# Holding a bacterial surface near an exposed arginine

Near the tail end of this target, in a loop beside a phenylalanine, sits an arginine. Its side chain is long, flexible and positively charged, so a binder that reaches it can offer a negative charge, a flat ring or nothing useful at all. The rest of the site is more mixed: a short run of tyrosine and threonines, a helix carrying leucines, glutamines and a lysine, and a loop with another lysine.

The target is a DUF3291 domain-containing protein from Bacteria; the DUF label marks a domain of unknown function. The binder is a small helical protein. Every structure and every outcome here is computed, and nothing has been measured.

Target sequence: MHLAQFNIAKCKAPLDDPLMKPFVDNLERINRLAEQSDGFIWRLQDESGAATDFSIYTDPNIIVNLSVWDSVDALKQFVYTTEHLQFLQQKSQWFEKLPLANLVLWWIPENYEPPLQEAKDRLTQLQHQGDRADAFSFRHVFERPGS

Starting binder sequence: LIGAYGSADKQDEEVFQGWVDFYGEMLAKKKGRPLSEDFARRVVSAIFDLDRERVVSILKEEFSEEEARRLVREIFQ

Predicted structure:
Amino acid sequence: MHLAQFNIAKCKAPLDDPLMKPFVDNLERINRLAEQSDGFIWRLQDESGAATDFSIYTDPNIIVNLSVWDSVDALKQFVYTTEHLQFLQQKSQWFEKLPLANLVLWWIPENYEPPLQEAKDRLTQLQHQGDRADAFSFRHVFERPGS
Amino acid sequence: LIGAYGSADKQDEEVFQGWVDFYGEMLAKKKGRPLSEDFARRVVSAIFDLDRERVVSILKEEFSEEEARRLVREIFQ
Repeated sequence: MHLAQFNIAKCKAPLDDPLMKPFVDNLERINRLAEQSDGFIWRLQDESGAATDFSIYTDPNIIVNLSVWDSVDALKQFVYTTEHLQFLQQKSQWFEKLPLANLVLWWIPENYEPPLQEAKDRLTQLQHQGDRADAFSFRHVFERPGS
Repeated sequence: LIGAYGSADKQDEEVFQGWVDFYGEMLAKKKGRPLSEDFARRVVSAIFDLDRERVVSILKEEFSEEEARRLVREIFQ
């Protein structure tokens, strides 16, 4: 089984607004960092190579990210890089704080690409029920099933 | 990719603890024995400030200067 990772962020302005330019300019570099990470399997991307054209939320300022990793450790190796940290420390310039969980993890079959609707449903479950074996966060990681 | 668990807000202790657990485990593996929670927290606090010299200084409490500088290069690459 592989690990799916889904998160959302609410932009303070539309992506074509000058406020968002430093974020947009860094997307290719951050996506490349993820793709070059050991244990990276796949990420959702549109024709531009980002995931900015997907509309699964009615709020047009919500953007999504969906990726697949071979293990929790592989994802953590990417998450806890200082390059990613520097990018995240600028997050308050670009994104509103969200009141509920905004990132969810779950186990998927190998060679399976989870649909965005499944990812949204997993995040909703985490927000309502907390960490469970079928939708969790880094606060309480559930081990790969059948290990 | 904003999508990694991404709060770098030091006031979010749960997020900060995730970084502490990650680097604490990495450093303990490099040392070959457990290191204190306080040591790991001080290292991560210096990483969050992007203060390379303070990271070296703290790491030298447990590692040789050569190894501390190698670890800092690895952490900040």

The arginine is R139 of the target, and the starting binder meets it with E14 on its first helix. Further along that helix, W19, F22 and Y23 gather around the target's Y80. F48 and L50 lie near the target's L85 and Q86, and F76, on the binder's last helix, rests on T82. Each trial below changes the baseline, meaning the best design so far.

## The loop beside T82 and Q86

Trial 1. Had the designers chosen L50Y, would the binder be predicted to hold onto the target more firmly? In the starting design L50 sits in a loop and rests against the target's Q86.

Result: Yes, more firmly, by prediction. Y50 now lies against T82 and L85, and its side chain hydrogen-bonds to the backbone of T82. A likely reason is that tyrosine brings both a ring and a polar hydroxyl, where leucine is only greasy. The mutation is kept, and Y50 joins the baseline.

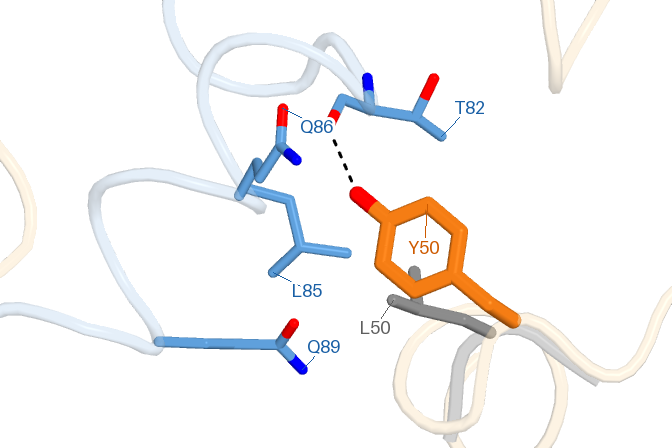
Close-up of L50Y, with the old side chain in gray, the new one in orange and the target's T82, L85, Q86 and Q89 in blue. Dashes in these pictures mark polar contacts in a single prediction; the description keeps to bonds found in a majority of the models.

## The first helix, from R139 to Y80

Trial 2. Does E14M make this a better binder? E14 forms a salt bridge with the target's R139 and also lies against it.

Result: No, a far worse one, according to the model. M14 still leans on R139, but the salt bridge is gone. Methionine has no charge to offer an arginine, which probably accounts for much of the loss. The baseline keeps E14.

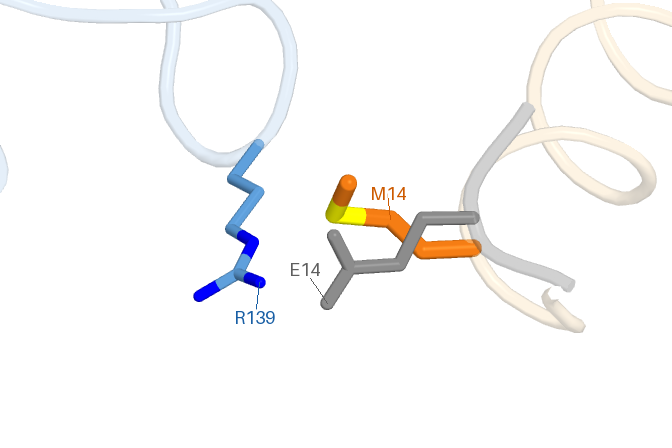
Close-up of E14M beside the target's R139.

Trial 3. If the D12Q/W19V variant were made, would it be expected to lose grip on the target? D12 has no steady contact in the baseline, while W19 covers the target's Y80, T81 and L85.

Result: Yes, its predicted grip would loosen greatly. The model no longer places the binder reliably, so there are no new contacts to read. Valine is far smaller than tryptophan and may leave that greasy patch uncovered, though the trial can't separate the two mutations. Both are dropped.

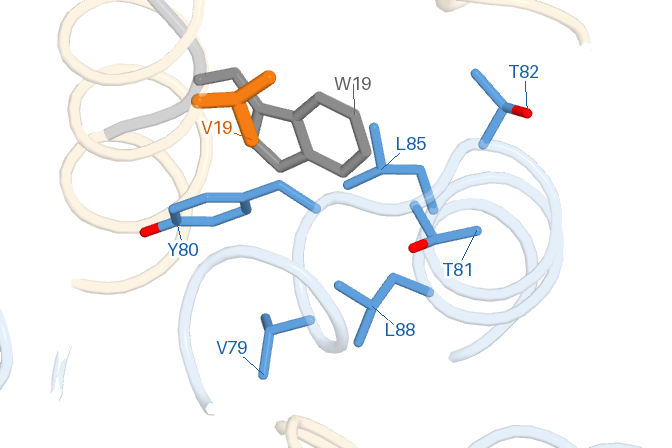
Close-up of W19V, with the target's V79, Y80, T81, T82, L85 and L88.

## The N-terminal loop and the last helix

Trial 4. If you can, please tell me: with the L1N/F48W variant, is the binder predicted to become less sticky toward the target? L1 makes a backbone hydrogen bond to the target's N7. F48 lies on L85 and makes a backbone hydrogen bond to Q89.

Result: No, about equally sticky, by prediction. N1 keeps its backbone bond and also touches I30, while W48 keeps everything F48 had. Elsewhere, D9 gains a salt bridge with K97, but Y5 leaves F138 and A8 leaves K97. These gains and losses may simply offset each other. With no improvement, the baseline keeps L1 and F48.

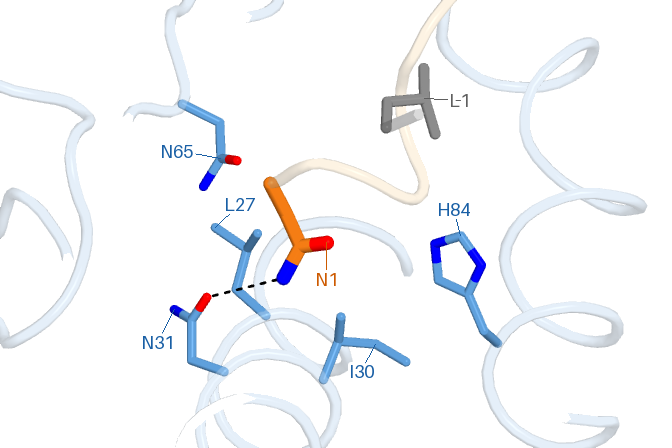
Close-up of L1N, with the old binder laid onto the new pose and the target's L27, I30, N31, N65 and H84 shown.

Trial 5. Had the designers chosen F76Y, would the binder be expected to hold on more firmly? F76 rests on the target's T82.

Result: No, less firmly, the model predicts. Y76 still rests on T82, but its added hydroxyl finds no recorded partner. Meanwhile A8 loses touch with K97, and Y50 no longer lies on T82. A polar group with nothing to pair with may be part of the cost. F76 stays in the baseline.

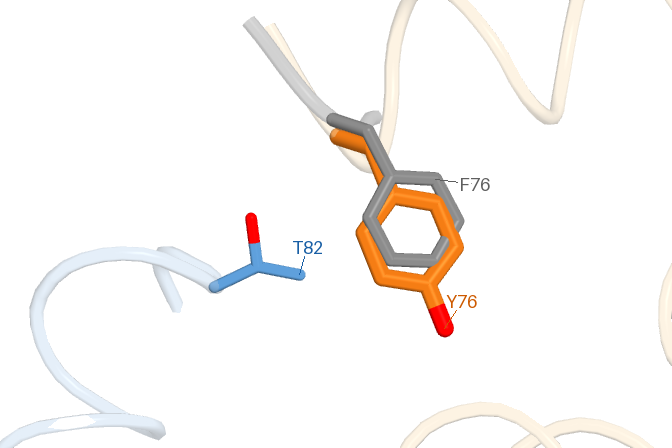
Close-up of F76Y against the target's T82.

Trial 6. Does Y5M make this binder a better one? Y5 sits in the N-terminal loop, against the target's F138.

Result: No, it's predicted to be much the same. The binder shifts, and M5 settles on V79 instead. G6 gains a backbone hydrogen bond to K91 and A8 moves onto L88 and Q89, while the A8 contact with K97 and the Y50 contact with T82 disappear. Both side chains can bury greasy surface, which may be why the exchange comes out even. Y5 remains.

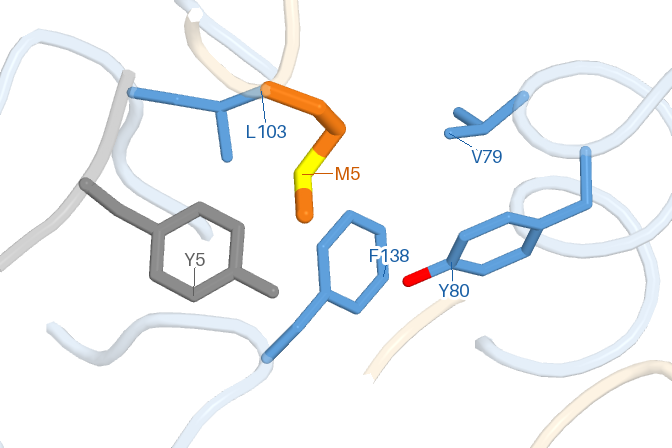
Close-up of Y5M, with the old binder laid onto the new pose and the target's V79, Y80, L103 and F138 shown.

## R139, Y80 and the lysines nearby

Trial 7. If the E14W variant were made, would it be predicted to lose its grip on the target? E14 still holds R139 through charge and close contact.

Result: Yes, its grip would loosen greatly, by prediction. No dependable placement emerges for W14. Rings can sometimes sit well on an arginine, but tryptophan carries no negative charge, and that absence is the likeliest problem. E14 stays.

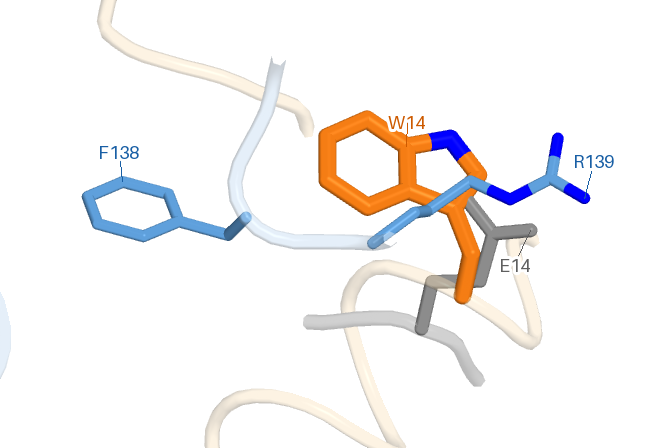
Close-up of E14W near the target's F138 and R139.

Trial 8. If you can, please tell me: with the F22Y/Y50L variant, does the binder become less sticky in the predictions? F22 covers the target's K76, Q77 and Y80. Y50 lies on T82 and L85, and its side chain hydrogen-bonds to the backbone of T82.

Result: Yes, less sticky, as modelled. The binder shifts. Y22 keeps K76 and Y80 but lets go of Q77, and L50 rests on Q86 alone. I2 and A4 gain backbone hydrogen bonds to N65 and K91, which don't make up the difference. Losing the tyrosine's hydrogen bond at position 50 is a plausible cause, though F22Y may contribute. The baseline keeps F22 and Y50.

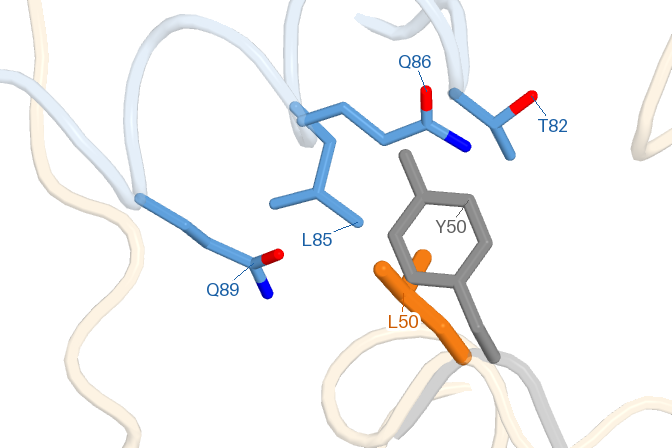
Close-up of Y50L, with the target's T82, L85, Q86 and Q89.

Trial 9. Had the designers chosen F22V/F76T, would the modelled binder hold on more firmly? F22 covers K76, Q77 and Y80, and F76 rests on T82.

Result: No, far less firmly, the prediction says. The model gives no placement worth trusting for either new side chain. Both mutations trade a large ring for something small, so lost greasy surface is a reasonable guess, with the blame unassigned between them. Both phenylalanines stay.

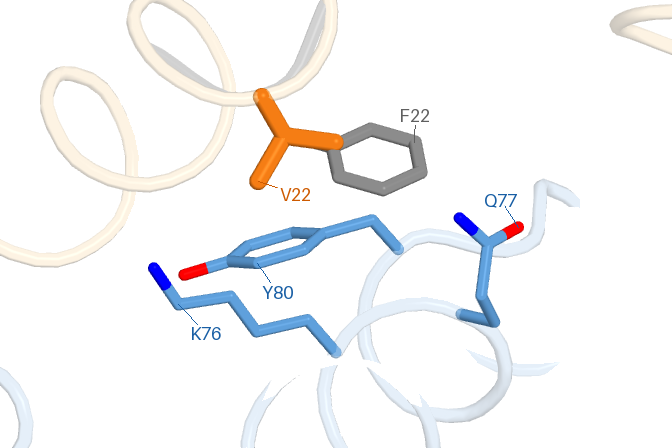
Close-up of F22V, with the variant laid onto the earlier design's pose and the target's K76, Q77 and Y80 shown.

Trial 10. Does A8Y/Y23W make a better binder? A8 touches the target's K97 from the N-terminal loop, and the side chain of Y23 hydrogen-bonds to the backbone of Y80.

Result: No, a worse one, by prediction. W23 keeps the bond to Y80's backbone, but Y8 only grazes K91 and L98. The binder shifts, and Y50 loses its contact with T82. Tyrosine is much bulkier than alanine and may not fit this spot, though the pair was tried together. A8 and Y23 are retained.

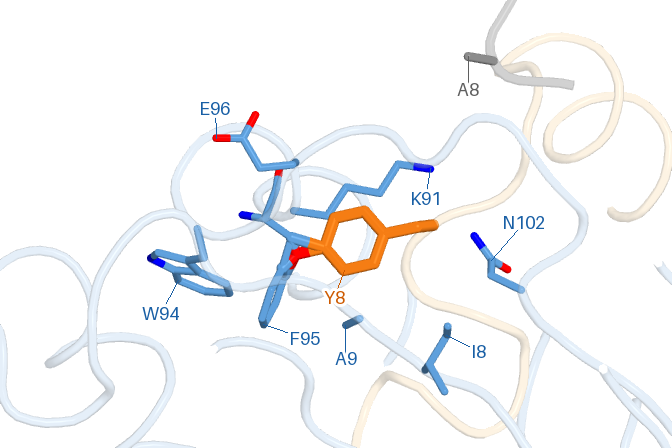
Close-up of A8Y, with the old binder laid onto the new pose and the target's I8, A9, K91, W94, F95, E96 and N102 shown.

Trial 11. If the E14Y/F22Y variant were made, would its predicted grip on the target weaken? E14 pairs with R139, and F22 covers K76, Q77 and Y80.

Result: Yes, it would weaken greatly in the model. Neither tyrosine gets a reliable position. Y14 cannot supply the negative charge that E14 offers R139, a probable part of the loss, while the share owed to F22Y is unknown. The baseline is unchanged.

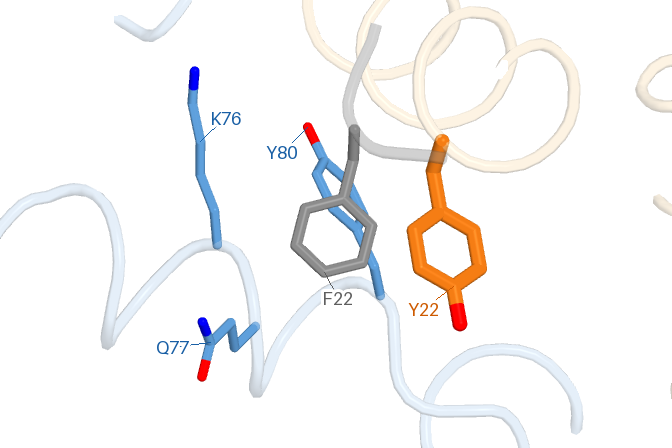
Close-up of F22Y, with the target's K76, Q77 and Y80.

## The middle of the first helix

Trial 12. If you can, please tell me: with the V15I/M26K variant, is the binder predicted to be less sticky? V15 only brushes the target's L88, and M26 has no steady contact with the target.

Result: No, it's predicted to be stickier. I15 brushes both L88 and K91, and K26 still has no steady contact. Nearby, Q11 gains a hydrogen bond to K91, and D12 gains a salt bridge with it. That new pairing of opposite charges may help, but which mutation brings it about is unclear. Both are carried forward, so the baseline now holds I15 and K26 along with Y50.

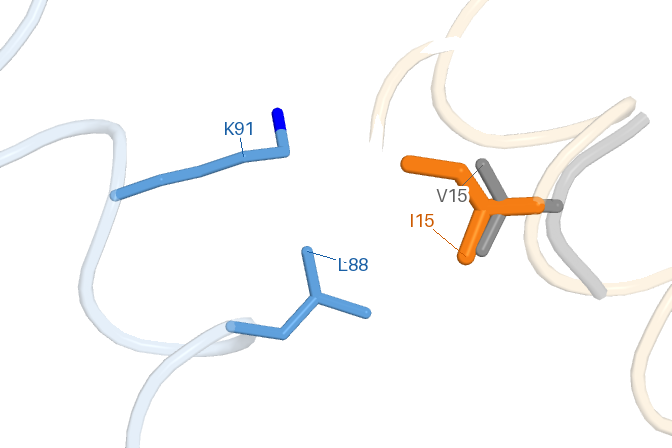
Close-up of V15I, with the target's L88 and K91.

Trial 13. Had the designers chosen L1M/E14N, would the binder be expected to hold on more firmly? In the new baseline L1 makes a backbone hydrogen bond to N7 and lies against F87, L88 and F95. E14 keeps its salt bridge with R139.

Result: No, less firmly, by prediction. The binder shifts, and M1 ends up against A50, A51 and N65. N14 touches R139 but, being uncharged, cannot form the salt bridge. That is a likely contributor, although L1M came with it. L1 and E14 stay.

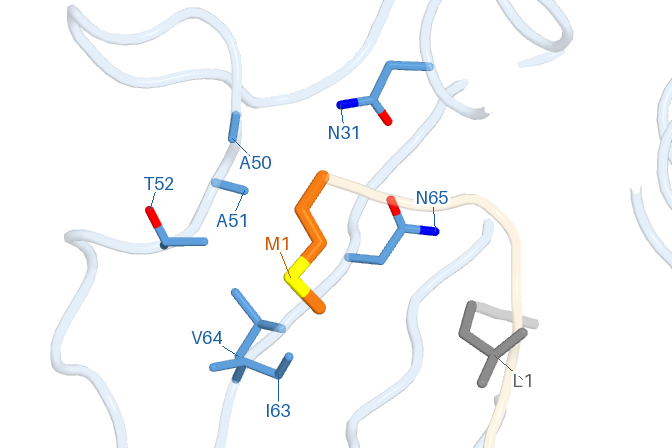
Close-up of L1M, with the old binder laid onto the new pose and the target's N31, A50, A51, T52, I63, V64 and N65 shown.

Trial 14. Does G18P/I47F make this binder a better one? G18, within the first helix, just grazes the target's Y80. I47, on the second helix, lightly meets T82 and L85.

Result: No, a far worse one, as predicted. The model finds no believable position for the new side chains. Proline fits poorly inside a helix, so a disturbed first helix is a fair suspicion, but I47F can't be cleared. Both mutations are dropped.

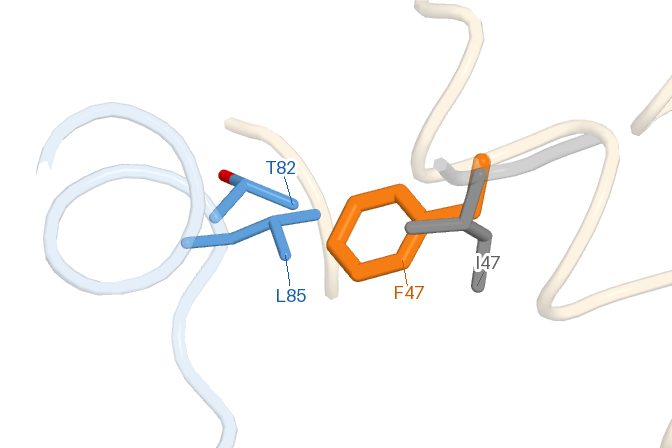
Close-up of I47F, with the variant laid onto the earlier design's pose and the target's T82 and L85 shown.

## From N102 across to T82

Trial 15. If the A4N/W19F variant were made, would it be predicted to lose grip on the target? A4 skims N102 and L103, and W19 covers Y80, T81 and L85.

Result: No, its predicted grip would tighten. N4 makes a backbone hydrogen bond to N102, and F19 lies on Y80, L85 and L88. L1 lets go of F95, and Q11 loses its hydrogen bond to K91. Phenylalanine is smaller than tryptophan but still aromatic, which may suit this greasy patch; the pair can't be split. Both mutations enter the baseline.

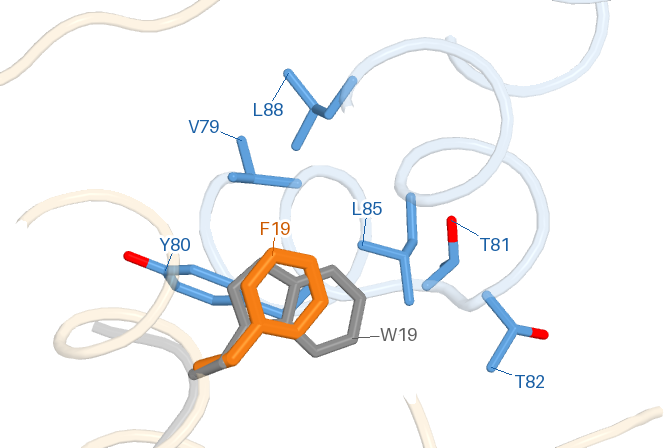
Close-up of W19F, with the target's V79, Y80, T81, T82, L85 and L88.

Trial 16. If you can, please tell me: with the A8F/Y50P variant, does the binder become less sticky in the model? A8 touches K97 and L98 and shares a backbone-to-backbone hydrogen bond with L98. Y50 lies on T82 and L85, and its side chain hydrogen-bonds to the backbone of T82 and Q86.

Result: Yes, less sticky, by prediction. The binder shifts, F8 moves onto Q89, and P50 has no steady contact. Proline's side chain cannot make the hydrogen bonds that tyrosine's did, a likely part of the loss, with A8F perhaps adding to it. A8 and Y50 are kept.

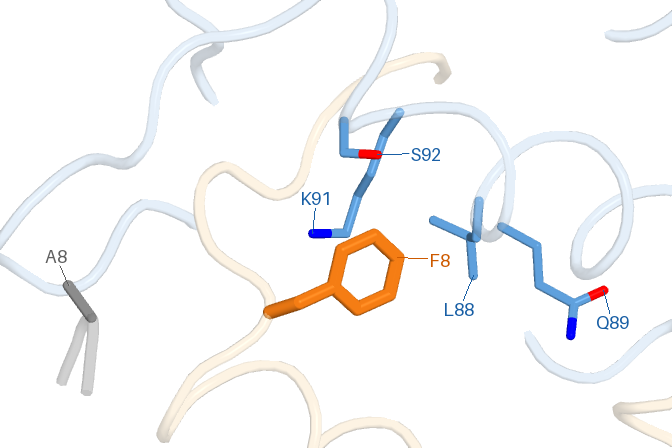
Close-up of A8F, with the old binder laid onto the new pose and the target's L88, Q89, K91 and S92 shown.

Trial 17. Had the designers chosen F76Q, would the binder be predicted to hold on more firmly? F76 rests on T82 from the last helix.

Result: No, less firmly, in the model's view. Q76 only skims T82 and E83, and Y50 loses its contact with T82. Glutamine is polar and has no ring, so it probably covers this spot less well. F76 remains.

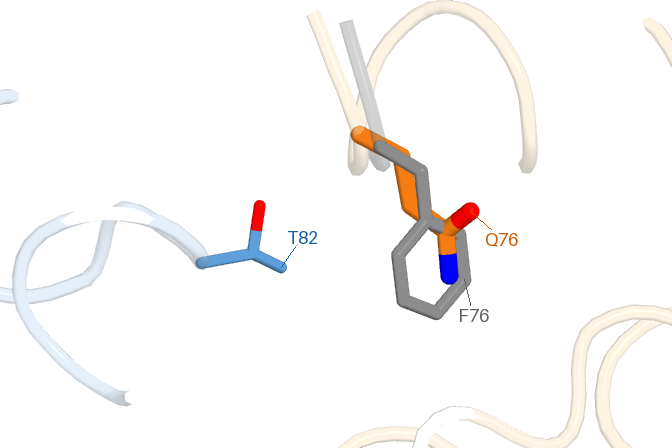
Close-up of F76Q against the target's T82.

Trial 18. Does F76N make a better binder? The residue replaced is the same F76, resting on T82.

Result: No, a worse one, by prediction. N76 barely reaches T82, and Y50 again loses its contact there. Asparagine is small as well as polar, so the same loss of greasy cover is the likely reason. F76 stays.

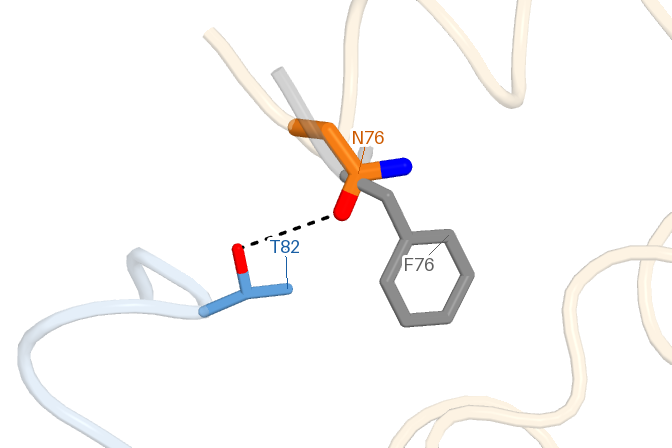
Close-up of F76N against the target's T82.

## The assembled interface

The best design overall is the baseline left by trial 15. It differs from the start by A4N, V15I, W19F, M26K and L50Y, and it is predicted to bind far better than the starting design.

Final binder sequence: LIGNYGSADKQDEEIFQGFVDFYGEKLAKKKGRPLSEDFARRVVSAIFDYDRERVVSILKEEFSEEEARRLVREIFQ

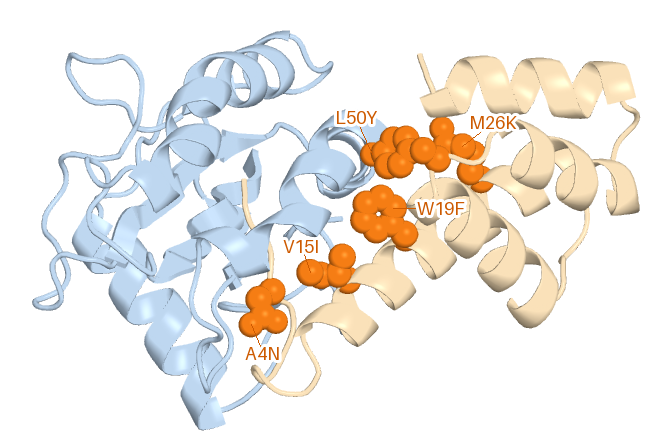
The whole final complex, with the target in pale blue, the binder in pale orange and the side chains that differ from the start as orange spheres.

## What this target wants from a binder

The predictions favor a negative charge opposite R139. Glutamate at position 14 supplies it, and every replacement tried there fares worse. Methionine and tryptophan show this on their own; tyrosine and asparagine were tested alongside other mutations. Touching the arginine is not enough, since methionine does that too. K91 also appears to welcome a negative charge, which D12 provides in the final design, though no trial tests that pairing alone.

Around Y80 and L85, the predictions favor aromatic side chains. At position 19, phenylalanine belongs to an improved pair and valine to a much weaker one. At position 22, phenylalanine outlasts both tyrosine and valine, but always with a second mutation in play. At position 76, phenylalanine is the clearer choice: tyrosine, glutamine and asparagine each lose on their own, so the spot by T82 seems to want a ring without added polarity.

Position 50 calls for a ring that can also hydrogen-bond. Tyrosine gains there alone, and the pairs that replace it with leucine or proline both lose. Position 8 seems to prefer a small alanine, since tyrosine and phenylalanine both appear in weaker pairs. Position 5 is more forgiving, accepting methionine with little change, and the joint change at positions 1 and 48 is likewise close to neutral.

The gains from V15I with M26K, and from A4N with W19F, belong to the pairs until each mutation is tested alone. What the predictions advise against is giving up the charge facing R139, shrinking or adding polarity to the rings near Y80 and T82, crowding position 8, and, more tentatively, putting proline inside the first helix.